# Nanobody Swaps Against a Dienelactone Hydrolase Domain Protein

The target is a dienelactone hydrolase domain-containing protein from Nitrincola.

Target sequence: MTKIITQTIDNLKFSHQYVHATNTKTPKTLLLYPTWAGITEFEQKTAHKMADLGWNVWIIDVFGQDTDLSDLDNRRRAMNKILSDYEQLQKRLRAFAKFALQQDENSGYASVMGYCLGGLCAIQSTLWVEEVIQGVSLHGLLNFPKPAISLQNKSLLILNGASDPMVSIDDIAHIRDYLNTMNIDWTFVDLGHAMHSFAIPDANSPERGVAYLLSADRKSWYYLVSFLNTQK

Starting design, a nanobody numbered sequentially along its chain: EVKLVESGGGLVQPGGSLRLSCAASGSISDFVLIGWYRQTPGKQRDLVADINYKDTLIYGDSVKGRFTISRDNTKNTVYLQMNSLKPEDTAVYYCYGQGRGFFTYWGQGTQVTVSS

Every structure and every change in binding described here is computed; none has been measured.

## 1. F102->T/F103->I

**Problem:** Two neighbouring phenylalanines in the binder's CDR3 are replaced together. Is there any predicted binding penalty from F102->T/F103->I?

**Solution:** Yes, a plain penalty is predicted, so the working design stays as it is. F102 sits against the target's W36, M79, C116, L141, M166 and H196, while F103 rests on N80 and L83. Neither replacement settles into a reliable modelled position, so its new contacts can't be read. Threonine is smaller and more polar than phenylalanine, which probably suits the mostly nonpolar surroundings of 102 poorly. The two swaps can't be separated.

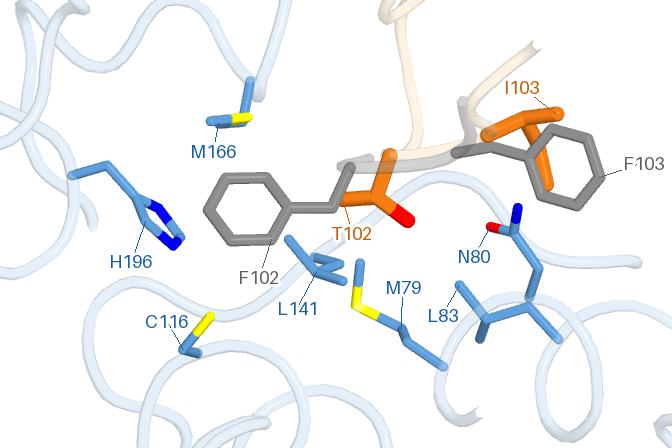
Close-up of F102->T/F103->I, with the old side chains in gray, the new ones in orange and target residues including M79, L83, L141 and M166 in blue. Throughout, dashed lines are the polar contacts of just the one model drawn; the discussion ignores those that don't recur across predictions.

## 2. F102->M

**Problem:** Now only CDR3 position 102 changes. Would the F102->M variant be predicted to outcompete the working design for the target?

**Solution:** Yes, plausibly it would, and by a large predicted margin. M102 joins the working design. It touches the same target residues as F102 did: W36, M79, C116, L141, M166 and H196. The contact list therefore doesn't explain the size of the gain. Methionine is at least chemically at home here, being nonpolar like most of these neighbours.

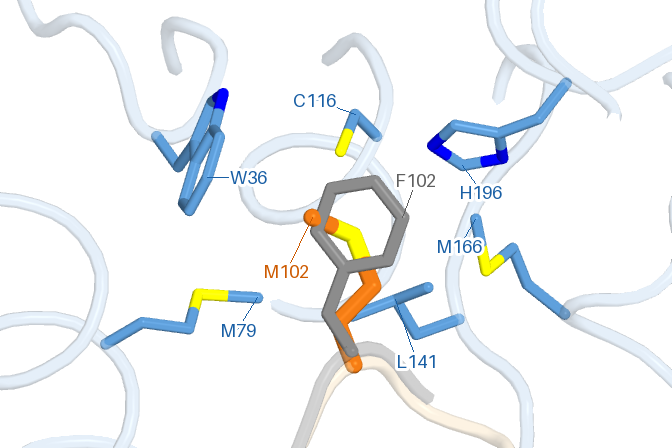
Close-up of F102->M beside the target's W36, M79, C116, L141, M166 and H196.

## 3. Y96->F/T104->F

**Problem:** Both swaps lie in CDR3, one near each end of the loop. Does Y96->F/T104->F make this binder stickier to the target, as modelled?

**Solution:** Yes, plainly stickier by prediction, and both swaps are carried forward. Y96 has no steady target contact, whereas F96 lies against the target's R76. T104 touches R76 and hydrogen-bonds to N80 through both its side chain and its backbone. F104 keeps the backbone bond, gives up the side-chain one, and reaches W36, R76, M79 and N80. The added nonpolar contact may compensate for the lost hydroxyl, but the pair shares the credit.

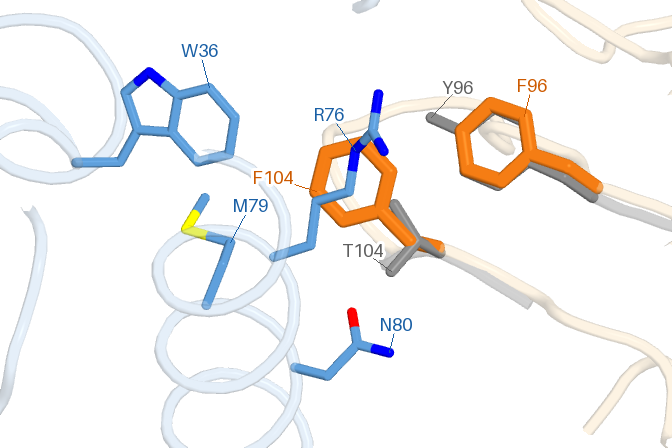
Close-up of Y96->F/T104->F with the target's W36, R76, M79 and N80.

## 4. Y53->F/F103->L

**Problem:** Y53 is in CDR2 and F103 in CDR3. What is the predicted verdict on Y53->F/F103->L: a help, a hindrance, or neither for binding the target?

**Solution:** Neither, really; the prediction is about even, and the working design keeps Y53 and F103. Y53 touches the target's P165 and G209, and F53 holds both while adding R208. L103 keeps F103's contacts with N80 and L83. Leucine is nonpolar too, which may be why it stands in acceptably beside L83.

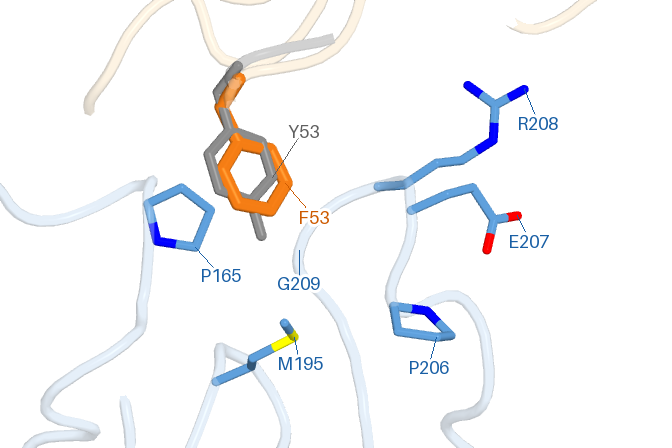
Close-up of Y53->F with target residues including P165, E207, R208 and G209.

## 5. Y53->F/F103->G

**Problem:** The same CDR2 swap returns, this time with glycine at CDR3 position 103. Is there any predicted binding penalty from Y53->F/F103->G?

**Solution:** Yes, a large one is predicted, and neither swap is kept. F53 again touches the target's P165, R208 and G209. G103, however, loses L83 and only grazes N80. Since the previous variant shares Y53->F, the contrast between them points to position 103: leucine is tolerated there and glycine is not. The likely reason is that glycine has no side chain to cover this patch.

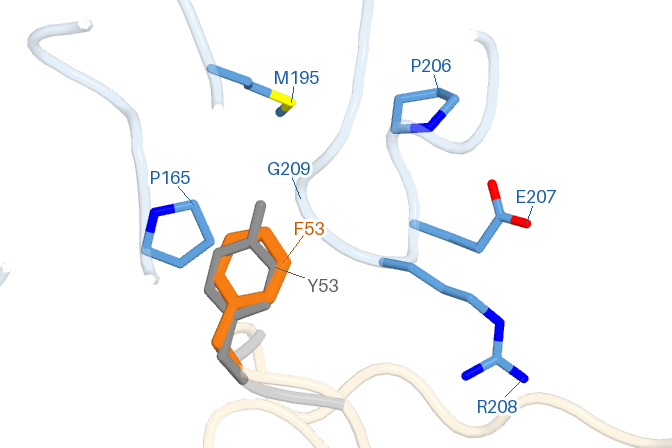
Close-up of Y53->F with target residues including P165, E207, R208 and G209.

## 6. I58->F/F104->I

**Problem:** I58 lies in CDR2, and F104 is the phenylalanine now in CDR3. Would the I58->F/F104->I variant be predicted to outcompete the working design?

**Solution:** No, plausibly it would lose, and badly. The working design is unchanged. I58 rests on the target's E207; F58 leaves it and makes only slight contact with R208. I104 keeps R76 and the backbone hydrogen bond to N80 but drops W36 and M79. The bulkier ring at 58 may simply fit less well, though the paired swaps leave the blame unassigned.

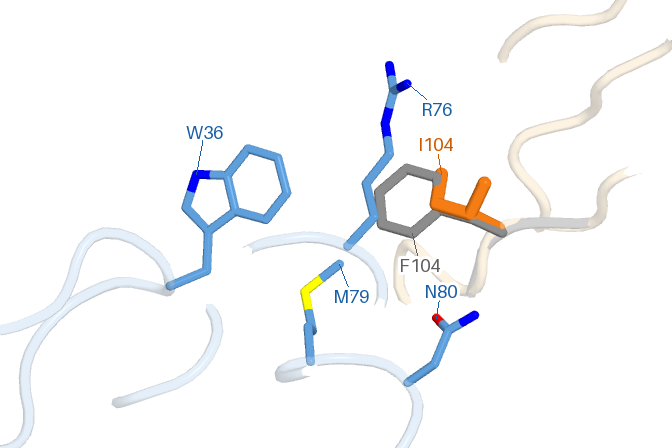
Close-up of F104->I with the target's W36, R76, M79 and N80.

## 7. M102->F/F104->L

**Problem:** One CDR3 swap restores the starting residue at 102, and the other puts leucine at 104. Does M102->F/F104->L make this binder stickier to the target, as modelled?

**Solution:** No, far less sticky by prediction, so M102 and F104 remain. M102 lies against the target's W36, M79, C116, L141 and M166, and F104 against W36, R76, M79 and N80. Neither new side chain has a dependable modelled position. Giving up methionine probably contributes, since it was favored over phenylalanine when 102 changed alone, but leucine's share is unknown.

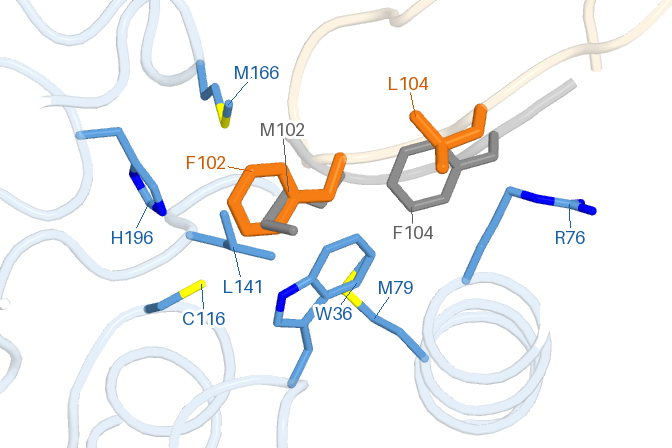
Close-up of M102->F/F104->L with target residues including W36, R76, M79, L141 and M166.

## 8. M102->N

**Problem:** CDR3 position 102 changes by itself again. What is the predicted verdict on M102->N: a help, a hindrance, or neither?

**Solution:** A hindrance, plainly, by prediction; M102 stays. Of the target residues M102 touches, N102 keeps only L141, losing W36, M79, C116 and M166. The neighbouring G101 also loses its backbone-to-backbone hydrogen bond with M166. Asparagine's polar side chain is probably a poor match for this largely nonpolar pocket.

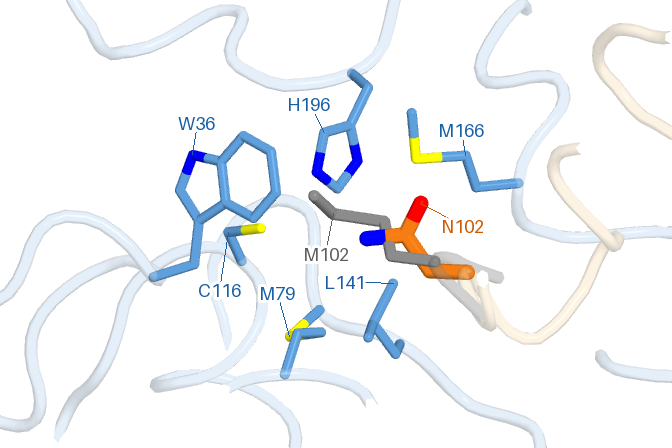
Close-up of M102->N with the target's W36, M79, C116, L141, M166 and H196.

## 9. N52->S/T56->S

**Problem:** Two CDR2 residues both become serine. Is there any predicted binding penalty from N52->S/T56->S?

**Solution:** None; it's a plain predicted bonus, and both serines enter the working design. S52 preserves N52's side-chain hydrogen bond to the backbone of the target's E207. T56 has no steady contact, while S56 touches E207. Nearby, I58 now meets R208, and R100 gains a hydrogen bond to the backbone of P165 but leaves S168. Serine is small yet can still hydrogen-bond, which may suit this stretch. The swaps came together, so neither earns the credit alone.

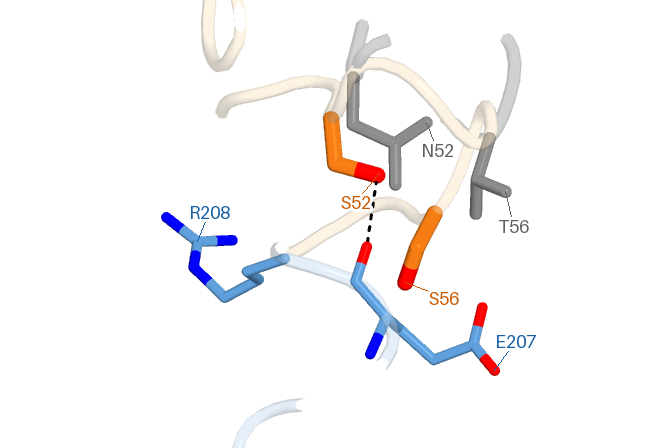
Close-up of N52->S/T56->S with the target's E207 and R208.

## 10. G101->S/F103->E

**Problem:** Two CDR3 positions flanking M102 change. Would the G101->S/F103->E variant be predicted to outcompete the working design?

**Solution:** No, plausibly it would lose, by a plain margin; G101 and F103 stay. G101's backbone-to-backbone hydrogen bond with the target's M166 disappears, and S101 bonds to N143 instead. E103 loses F103's contact with L83, making only light contact with N80 and N143. R100 gains M166, but M102 loses C116. A charged glutamate is probably unsuited to the place beside L83, though the serine may also contribute.

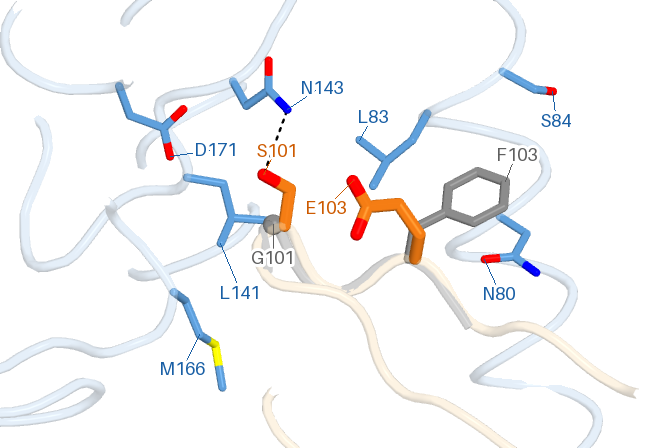
Close-up of G101->S/F103->E with target residues including N80, L83, N143 and M166.

## 11. F104->S

**Problem:** CDR3 position 104 changes alone. Does F104->S make this binder stickier to the target, as modelled?

**Solution:** No, about equally sticky by prediction, and F104 is retained. S104 keeps the target's R76 and the backbone hydrogen bond to N80 but loses W36 and M79. Elsewhere, L33 loses R208, while framework residue Q44 touches D71 and R45 both touches D73 and bonds to it through its backbone. Those gains, including arginine's closeness to an oppositely charged aspartate, may offset the losses.

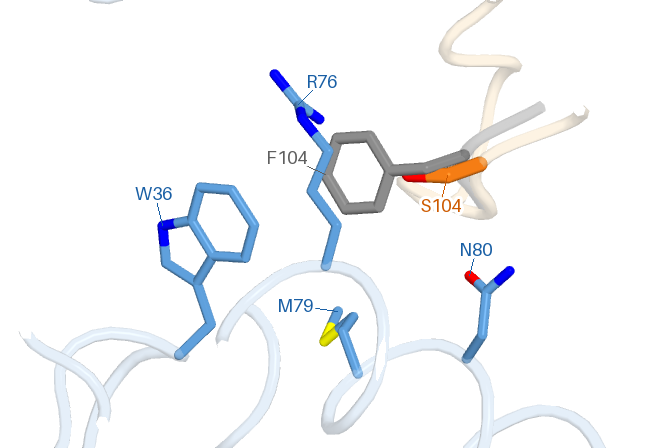
Close-up of F104->S with the target's W36, R76, M79 and N80.

## 12. D50->G/F104->L

**Problem:** D50 is a CDR2 residue; F104 is in CDR3. What is the predicted verdict on D50->G/F104->L: a help, a hindrance, or neither?

**Solution:** A hindrance, and a large one by prediction; both original residues stay. D50 forms a salt bridge with the target's R208, and F104 touches W36, R76, M79 and N80. Neither replacement can be placed with confidence. Glycine carries no charge to pair with R208, a likely part of the problem, but leucine's effect isn't isolated.

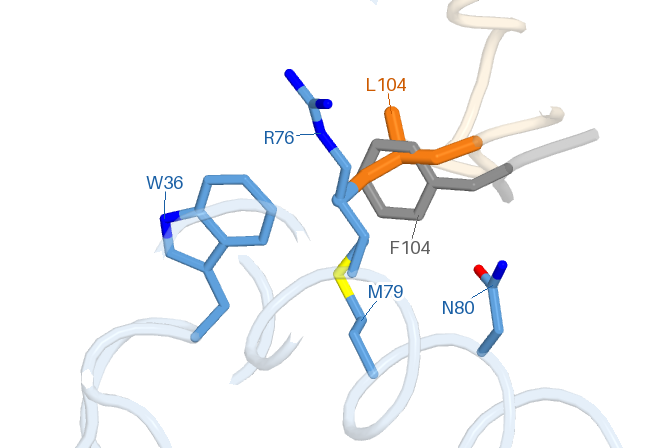
Close-up of F104->L with the target's W36, R76, M79 and N80.

## 13. D50->E

**Problem:** The CDR2 aspartate becomes glutamate, with nothing else altered. Is there any predicted binding penalty from D50->E?

**Solution:** None, and no bonus either; the working design keeps D50. E50 maintains the salt bridge with the target's R208. R100 trades its hydrogen bond to P165's backbone for one to S168, and also touches S168 and M166. Both acids carry a negative charge, which probably explains why the longer one serves about as well.

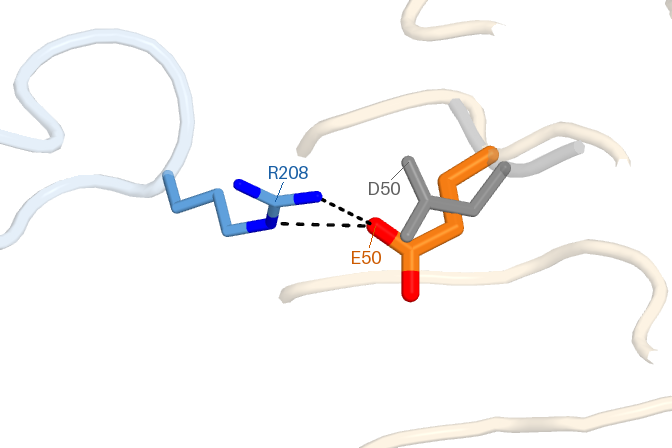
Close-up of D50->E with the target's R208.

## 14. S56->P/F103->Y

**Problem:** S56 is in CDR2 and F103 in CDR3. Would the S56->P/F103->Y variant be predicted to outcompete the working design?

**Solution:** No, plausibly it would lose, by a plain margin; S56 and F103 stay. P56 still touches the target's E207, but Y103 keeps N80 and loses L83. R100 gains M166 yet drops its bond to P165's backbone, L33 leaves R208, and G101 loses its backbone bond with M166. Tyrosine's added hydroxyl may be unwelcome near L83, but proline could share the blame.

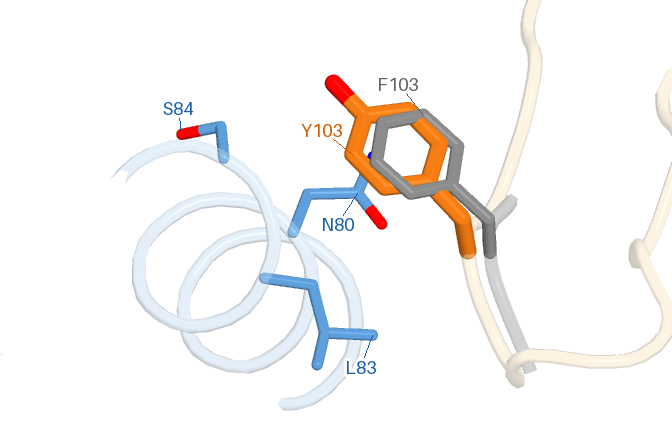
Close-up of F103->Y with the target's N80, L83 and S84.

## The design that remains

The best design carries N52->S, T56->S, Y96->F, F102->M and T104->F, and is predicted to bind far better than the start.

Final sequence: EVKLVESGGGLVQPGGSLRLSCAASGSISDFVLIGWYRQTPGKQRDLVADISYKDSLIYGDSVKGRFTISRDNTKNTVYLQMNSLKPEDTAVYYCFGQGRGMFFYWGQGTQVTVSS

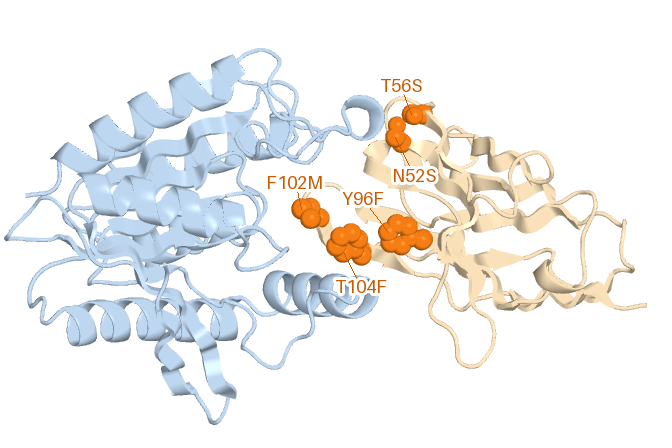
The whole final complex, with the target in pale blue, the binder in pale orange and the side chains that differ from the start as orange spheres.

## What this target wants from a binder

The predictions favor a long, nonpolar side chain at 102, facing the target's W36, M79, C116, L141 and M166. Methionine is favored over phenylalanine, and asparagine is disfavored. At 103, they favor a nonpolar side chain covering N80 and L83: phenylalanine or leucine, not glycine. Glutamate, tyrosine and isoleucine also fared poorly there, but only alongside other swaps.

At 50, keep a negative charge for R208; aspartate and glutamate look interchangeable. In CDR2, serines at 52 and 56 are favored as a pair near E207. Glycine at 101 is worth keeping for its backbone bond to M166, though its replacement was never tested alone.

Position 104 calls for caution. Phenylalanine arrived in a favorable pair, yet serine alone does about as well, so the ring isn't clearly essential. Leucine and isoleucine appeared there only in strongly disfavored pairs, which makes them doubtful choices rather than proven faults.